Student: The target is the glutamine amidotransferase subunit of aminodeoxychorismate synthase, from Bacteroidota.

Target sequence: MRIAIIDNYDSFTYNLFHIVEQYCDNCIVMRNNHVDWDELDTCDRIIFSPGPGLPSEVKVMGEILNKYAGQKAILGVCLGMQYIAEYYGARIYNLPEIIHGIPKVTLVTKPSEILFKNLPDTFNSGRYHSWAVSREQFPNCLSITSTDENEVIMSIRHKELDLCGVQFHPESIMTERGNLILKNWILA

Starting minibinder: GKEEAMEEVREALERLAYDGGDVEDFLEAARRLAEELRDDPLAAMLHEVVRYMINELEHSHGVSRRDLEAFLESYRVFEEAVRAAQ

Predicted structure:
């Protein structure tokens, strides 16, 4: 199994890489402005990394979704989740209380979600974001699979395609069982 | 030491948020703190937060005063935790 990480210039991409490479034959990292399309085509799964800024500032993830949604499994982390959500018609809003590096509780709302297999129904997660996916007019093709204590969306899954995302950082030392979440996605 | 480096980061971040601080002063203080904390298990979370802040500032993605205030609040919480453990 070959997995590509599309790096959005994130400070933690290599933490993510080191976890992911434990569960696959090969993991490669490509920066969002230097995508090798021939090599990406050989990958089975794609991860959109966290990154600074807004999803609208990174257009290459849309090109990847246009080409590979429904053909390859795709996981979005933080910025990457926001991009998947916005691509399918969700709106992004600025949080009234910005979160930069405080552990916060995540509540599993879909017990059947494979990402959370063998996790408790609540767990601490590392969060670094000032924007969130809105619940207002949330796209019918997506499901919400976890939230925080204030109903902020913490994870999503496409109802038909192998596409999902998490708002929290599974690679953060603040995220309980973050390795297992990534393992569950990889081995799904 | 670690205490002095932590105070320098806090003061530099306060200046960025409220007093027209110099980003280069913050980056220098953050670099020194990162060196002091690399082997401290309790401060690993603080190190993660500082690395995140450096990345946000270096990429010039419209870091707002609200973002800086949130970073400062997170930093104070972990700073107090590190001090309480000493």
């Amino acid at each position: 199994m070959r997995i590509a990480i599309i790096d959005n210039y994130d400070s933690f991409t290599y933490n993510l890489f080191h976890i992911v490479e434990q569960y696959c034959d090969n993991c490669i990292v490509m920066r969002n402005n230097h995508v090798d399309w021939d090599e990406l085509d050989t990958c089975d799964r794609i991860i959109f990394s966290p990154g600074p800024g807004l999803p609208s500032e990174v257009k290459v993830m849309g090109e990847i979704l246009n080409k590979y949604a429904g053909q390859k499994a795709i996981l979005g982390v933080c910025l990457g989740m926001q991009y998947i959500a916005e691509y399918y018609g969700a709106r992004i809003y600025n949080l009234p209380e910005i979160i930069h590096g405080i552990p916060k509780v995540t509540l599993v709302t879909k017990p059947s979600e494979i990402l959370f297999k063998n996790l408790p129904d609540t767990f601490n997660s590392g969060r670094y974001h000032s924007w969130a996916v809105s619940r207002e007019q949330f796209p019918n093709c997506l499901s919400i699979t976890s939230t925080d204590e204030n109903e902020v969306i913490m994870s999503i899954r496409h109802k038909e395609l192998d596409l999902c995302g998490v708002q929290f950082h599974p690679e953060s030392i603040m995220t309980e069982r973050g390795n297992l979440i990534l393992k569950n996605w990889i081995l799904a | 030491g670690k205490e002095e480096a932590m105070e320098e980061v806090r003061e530099a971040l306060e200046r960025l948020a409220y007093d027209g601080g110099d980003v280069e002063d913050f980056l220098e203080a953050a670099r020194r703190l990162a060196e002091e904390l690399r082997d401290d298990p309790l401060a690993a979370m603080l190190h993660e937060v500082v690395r995140y802040m450096i990345n946000e500032l270096e990429h010039s993605h419209g870091v707002s005063r609200r973002d800086l205030e949130a970073f400062l609040e997170s930093y104070r919480v972990f700073e107090e935790a590190v001090r309480a453990a000493q």

Tutor: All the structures and binding effects here are computed rather than measured, so they may be mistaken.

Student: What happens when the binder's Tyr52 goes to Ile and Ser74 to Leu?

Tutor: The modelled interaction gets much weaker. Tyr52, on helix 3, lies against the target's Phe12, His100 and Tyr128, while Ser74, on helix 4, hydrogen-bonds to the target's His100 backbone. The swaps remove an aromatic ring and both hydroxyls, but the variant has no reliable placement, and neither swap can be singled out.

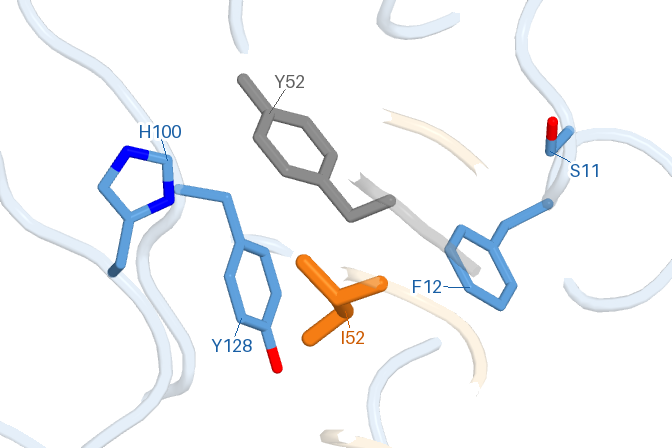
Tyr52 to Ile, with the old side chain gray, the new one orange, and target Ser11, Phe12, His100 and Tyr128 blue. Only one of the repeated predictions is pictured each time, with dashes for its possible hydrogen bonds; a bond that most other predictions lack is treated as absent in the text.

Student: What about Arg66 to Lys?

Tutor: Predicted binding is essentially unchanged, so the starting design stays. Arg66, on helix 4, hydrogen-bonds to the target's Asn94 and the backbone of Leu95 and Pro96. Lysine keeps only the contact with target Ile98, suggesting that those bonds add little.

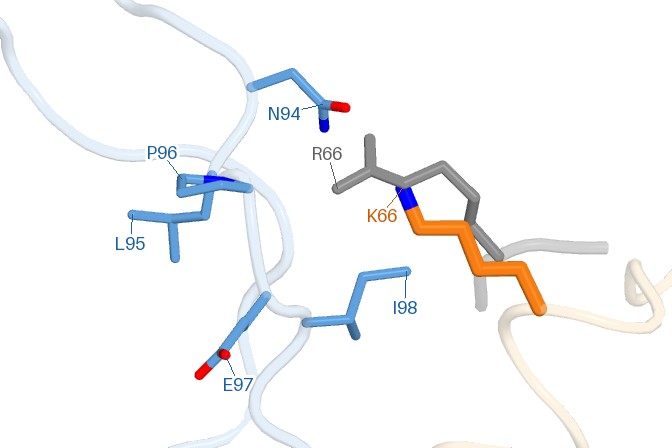
Arg66 to Lys beside the target stretch from Asn94 to Ile98.

Student: And Glu48 to Asp?

Tutor: That is predicted to diminish binding sharply. From helix 3, Glu48 rests against target Phe12 and hydrogen-bonds to Tyr128, Ser172 and the Ile173 backbone. Aspartate keeps the charge but is one carbon shorter, so it may not reach those partners, though there is no dependable structure to confirm this.

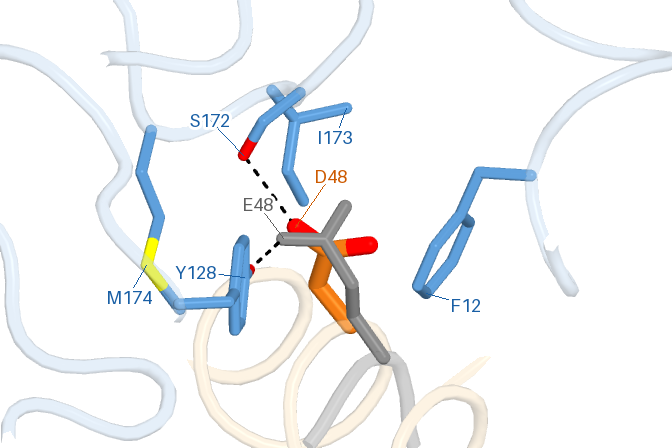
Glu48 to Asp among target Phe12, Tyr128, Ser172 and Ile173.

Student: What does Ala44 to Glu do?

Tutor: It is predicted to boost binding greatly, and this becomes the best design so far. Both side chains, on helix 3, only graze target Ile173, so the contacts don't explain the gain.

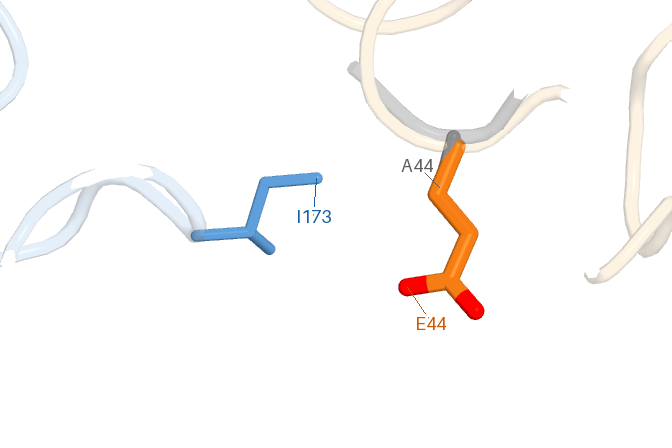
Ala44 to Glu near target Ile173.

Student: With Glu44 carried forward, how do Glu48 to Lys and His59 to Glu fare?

Tutor: The modelled interaction becomes far weaker, with no trustworthy bound arrangement. Lysine reverses the charge at 48 and cannot accept hydrogen bonds as glutamate does. The other swap removes a helix 3 ring that sits against target Tyr9 and Pro52, so either could be responsible.

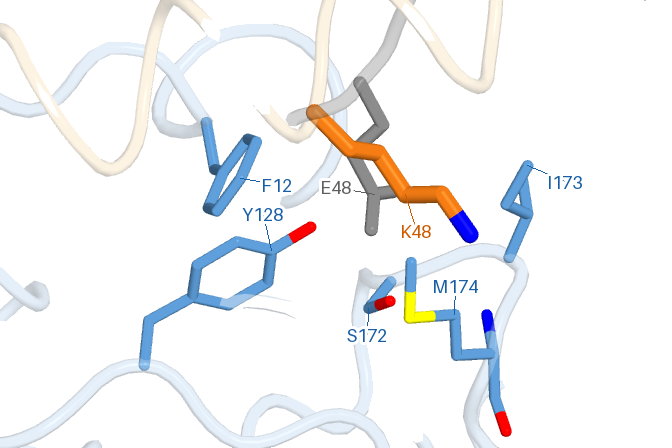
Glu48 to Lys, laid onto the earlier design's pose, with target Phe12, Tyr128, Ser172 and Ile173.

Student: How about Asn55 to Met with Ala70 to Val?

Tutor: Together they are predicted to diminish binding severely. Asn55, on helix 3, hydrogen-bonds to the target's Tyr9 backbone, and Ala70, on helix 4, tucks against target Ile98 and His100. Methionine lacks the amide and valine may crowd its neighbours, but the variant's placement is too uncertain to tell.

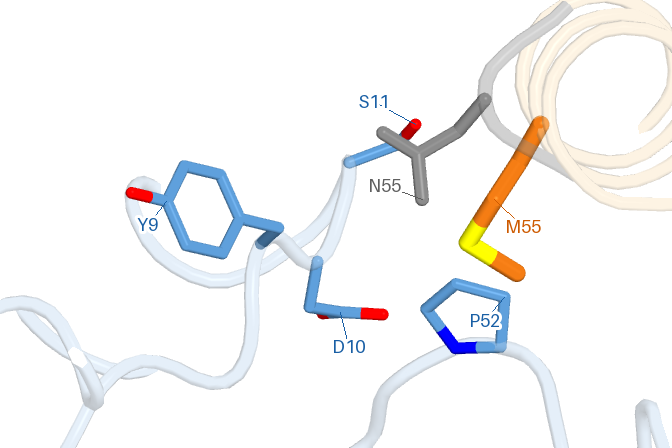
Asn55 to Met beside target Tyr9, Asp10, Ser11 and Pro52.

Student: What comes of His59 to Arg alone?

Tutor: A much weaker modelled interaction. Arginine still meets target Pro52 but leaves Tyr9, and the binder's Asn55 loses its bond to the Tyr9 backbone. Binder Glu44 settles closer against target Ile173, which apparently cannot make up for a looser hold on the Tyr9 loop.

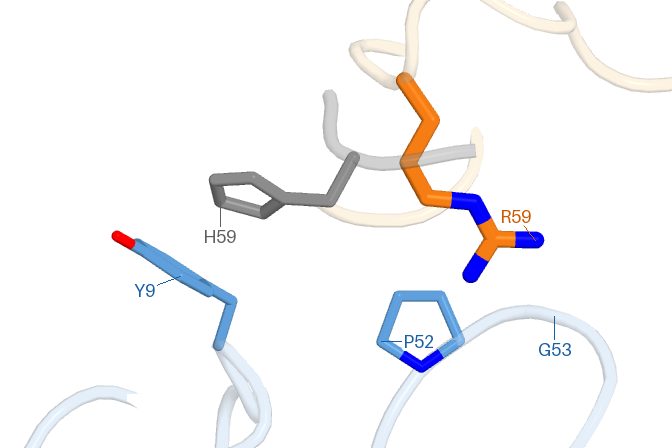
His59 to Arg with target Tyr9, Pro52 and Gly53.

Student: Suppose Asp67 goes to Asn and Phe78 to Ile?

Tutor: This step is predicted to diminish binding greatly. Both positions are on helix 4. Asp67 hydrogen-bonds to target His100, whereas asparagine leans on Ile98 instead. Phe78 sits against target Met174, which isoleucine hardly reaches. A polar contact and a hydrophobic one go together, and either loss could matter.

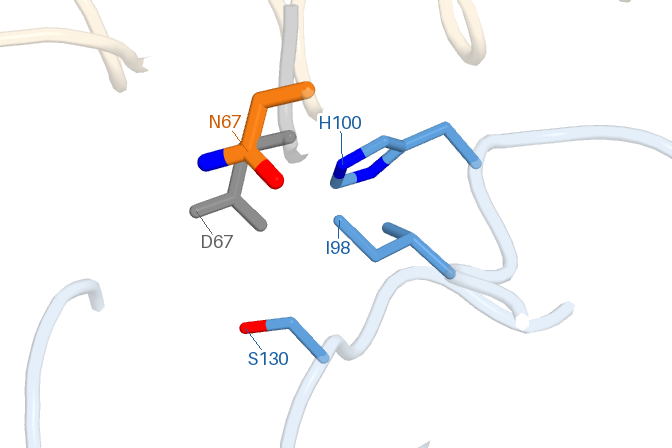
Asp67 to Asn near target Ile98, His100 and Ser130.

Student: What about Glu56 to Tyr plus Arg66 to Asn?

Tutor: The modelled interaction gets weaker. Position 56, on helix 3, trades target Pro52 for His100, and Asn66 loses arginine's hydrogen bonds and only brushes target Ile98. Binder Tyr52 gains a bond to His100, but binder Val49, Asn55 and Ser74 each give up some packing, which may outweigh it.

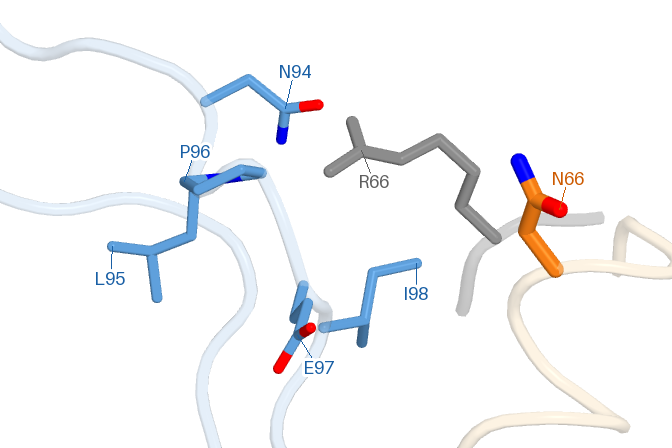
Arg66 to Asn alongside target residues Asn94 through Ile98.

Student: And Arg66 to Lys with Phe78 to Trp?

Tutor: The modelled interaction gets stronger, and both swaps join Glu44 in the best design so far. Tryptophan keeps the contact with target Met174, extends to Pro103 and hydrogen-bonds to the Gly101 backbone, something phenylalanine's ring cannot do. Binder Tyr52 also gains a bond to target His100. Since Lys66 alone made little difference earlier, Trp78 is the likely source of the gain.

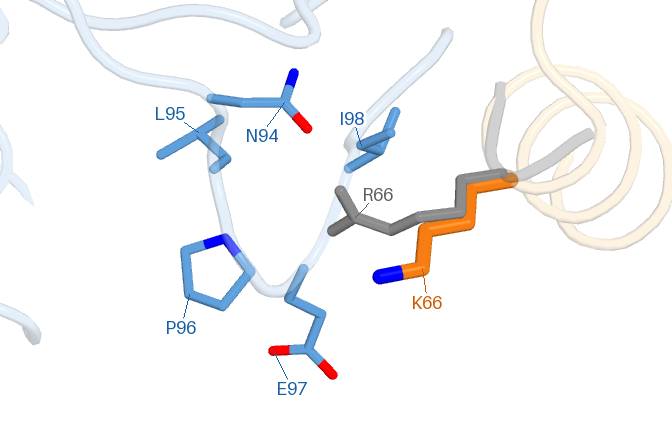
Arg66 to Lys with target Asn94, Leu95, Pro96, Glu97 and Ile98.

Student: From that design, what does Ala17 to Val do?

Tutor: Predicted binding stays about level, and the swap is not kept. This position is on helix 1, where neither side chain makes lasting contact with the target.

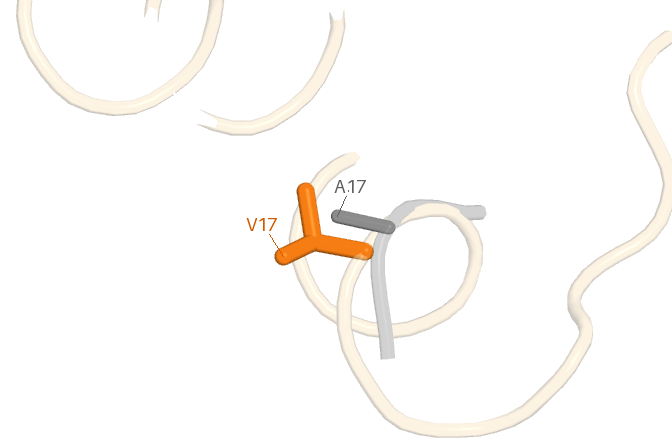
Ala17 to Val, with no target residue close enough to draw.

Student: How does Asn55 to Tyr fare?

Tutor: It is predicted to diminish binding steeply. Tyrosine meets target Gly51 but gives up the Tyr9 backbone bond and the contact with Ser11. Binder Tyr52 and Asp67 also lose their bonds to target His100, and binder Glu56 leaves target Pro52. The large ring probably fits poorly enough to disturb the wider interface.

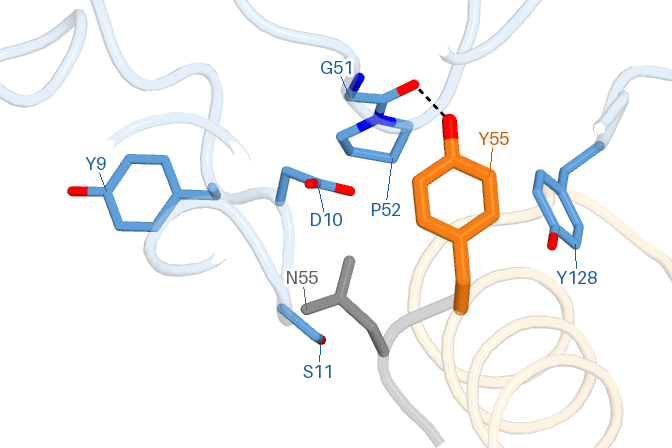
Asn55 to Tyr among target Tyr9, Ser11, Gly51 and Pro52.

Student: What if Glu44 goes to Phe and His59 to Ile?

Tutor: The modelled interaction gets far weaker, and the binder shifts on the target. Phe44 finds target Asn15, while Ile59 leaves target Tyr9 and Pro52 and only skims Gly53. Binder Tyr52 and Asn55 lose hydrogen bonds too. Either swap could be driving the shift.

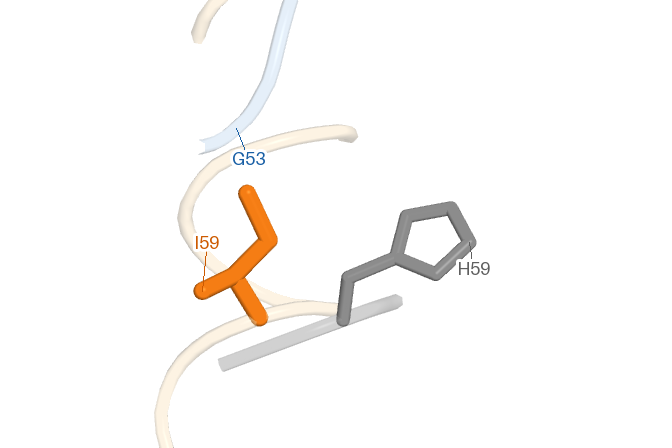
His59 to Ile near target Gly53, with the old binder laid onto the new pose.

Student: And Glu48 to Ile together with Ala70 to Phe?

Tutor: These are predicted to diminish binding heavily, and no convincing complex emerges. Isoleucine cannot make glutamate's hydrogen bonds to target Tyr128, Ser172 and Ile173. Phenylalanine may also be too large for alanine's place against target Ile98 and His100.

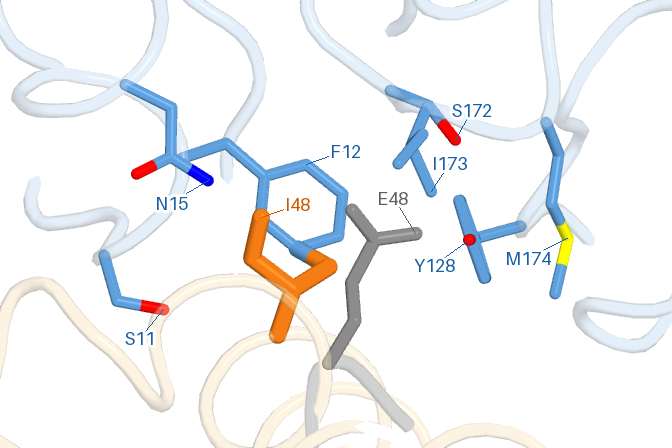
Glu48 to Ile with target Phe12, Tyr128, Ser172 and Ile173.

Student: What follows from Ala70 to Ser and Trp78 to Thr?

Tutor: The modelled interaction turns much weaker. Serine adds hydrogen bonds to the backbone of target Ile98 and His100, but threonine loses tryptophan's hold on target Gly101 and Pro103 and scarcely reaches Met174. The missing ring may cost more than the new bonds supply, although this step doesn't separate the two.

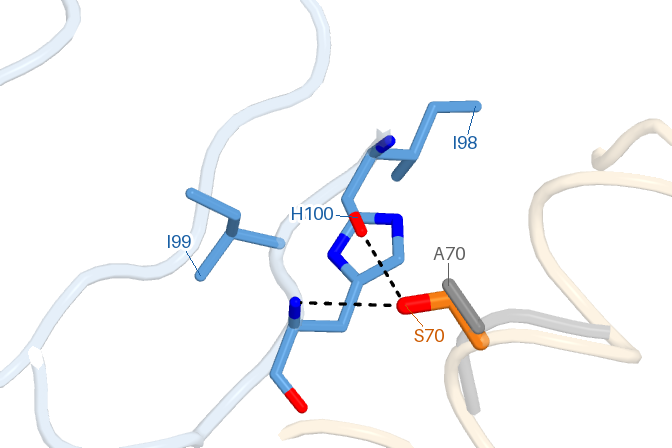
Ala70 to Ser beside target Ile98, Ile99 and His100.

Student: What about Trp78 to Ile by itself?

Tutor: That swap is predicted to diminish binding greatly. Isoleucine makes only glancing contact with target Gly101 and Met174, without the backbone bond or the reach to Pro103. Binder Ser74 also loses its bond to Gly101, and binder Val77 parts from target Ile102. Being hydrophobic seems insufficient here, and a broad ring appears to matter.

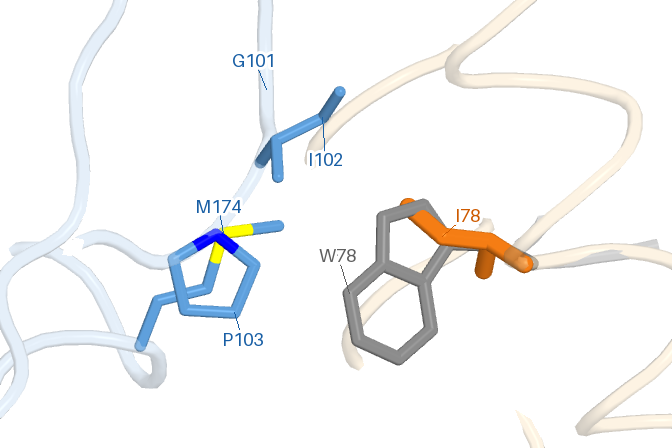
Trp78 to Ile with target Gly101, Ile102, Pro103 and Met174.

Student: How do Val49 to Leu and Asn55 to His turn out?

Tutor: The modelled interaction is far weaker. On helix 3, leucine loses valine's close fit against target Gly101. Histidine keeps the bond to the target's Tyr9 backbone and adds contacts with Asp10 and Pro52, yet binder Tyr52, Glu56 and His59 each lose a contact. Extra bulk at either position may unsettle the helix.

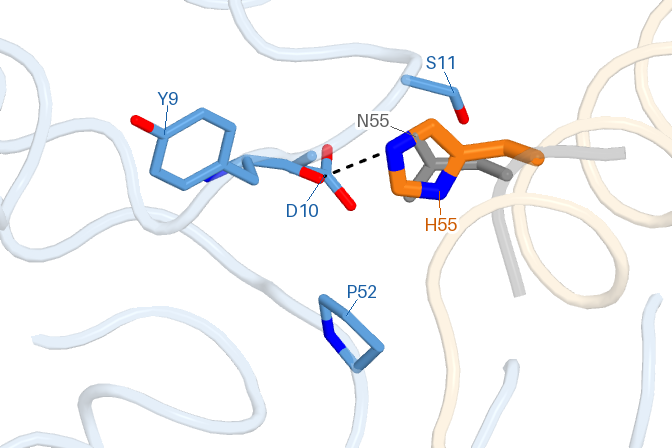
Asn55 to His near target Tyr9, Asp10, Ser11 and Pro52.

Student: And His59 to Met?

Tutor: Predicted binding hardly moves, so His59 stays. Methionine keeps target Tyr9 and lets go of Pro52. Arginine does the reverse and fares much worse, which suggests that Tyr9 is the more important partner.

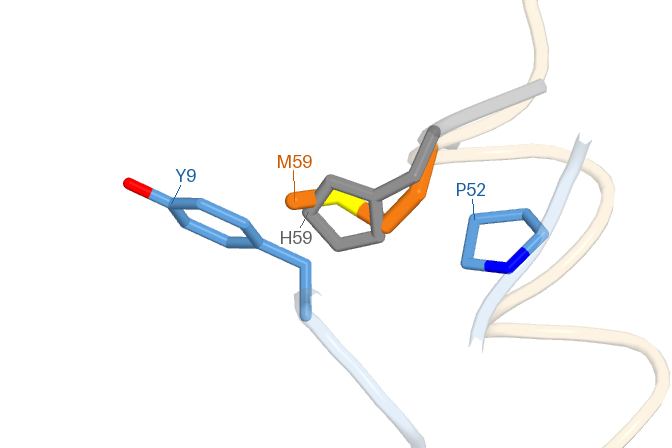
His59 to Met beside target Tyr9 and Pro52.

Student: Which design comes out best overall?

Tutor: The one carrying Ala44 to Glu, Arg66 to Lys and Phe78 to Trp. Its modelled interaction is far stronger than the starting design's, and its interface is predicted with confidence.

Final sequence: GKEEAMEEVREALERLAYDGGDVEDFLEAARRLAEELRDDPLAEMLHEVVRYMINELEHSHGVSRKDLEAFLESYRVWEEAVRAAQ

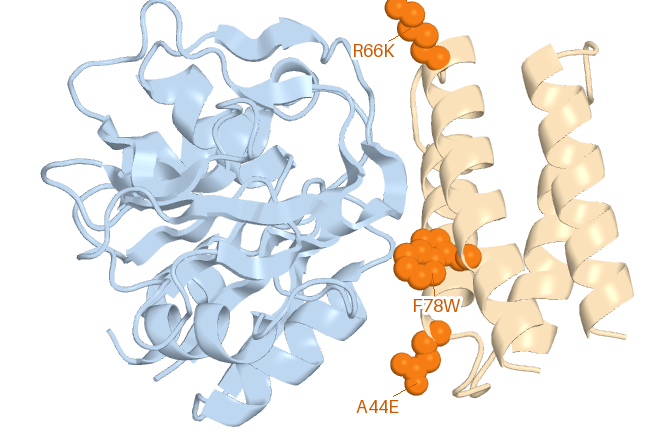
The whole final complex, with the target pale blue, the binder pale orange and the side chains that differ from the start as orange spheres.

Student: So what does this target want from a binder?

Tutor: The predictions favor an interface carried by helices 3 and 4. On helix 3, they favor glutamate at 48, long enough to bond with target Tyr128, Ser172 and Ile173, and a compact asparagine at 55 for the target's Tyr9 backbone. Position 59 takes histidine or methionine against that same Tyr9. Glutamate at 44 is strongly preferred to alanine, for reasons the contacts leave open.

On helix 4, they favor tryptophan at 78, covering target Pro103 and Met174 while bonding to Gly101. The binder's Tyr52, Asp67, Ala70 and Ser74 surround target His100 with an aromatic ring, an acid and two small side chains. These look worth keeping, though each is changed only alongside another swap. Position 66 accepts arginine or lysine.

The predictions go against shortening Glu48 or removing its carboxylate, bulkier residues at 55, arginine at 59 and smaller branched side chains at 78. They also tend to disfavor a new contact that comes at the cost of its neighbours' existing ones.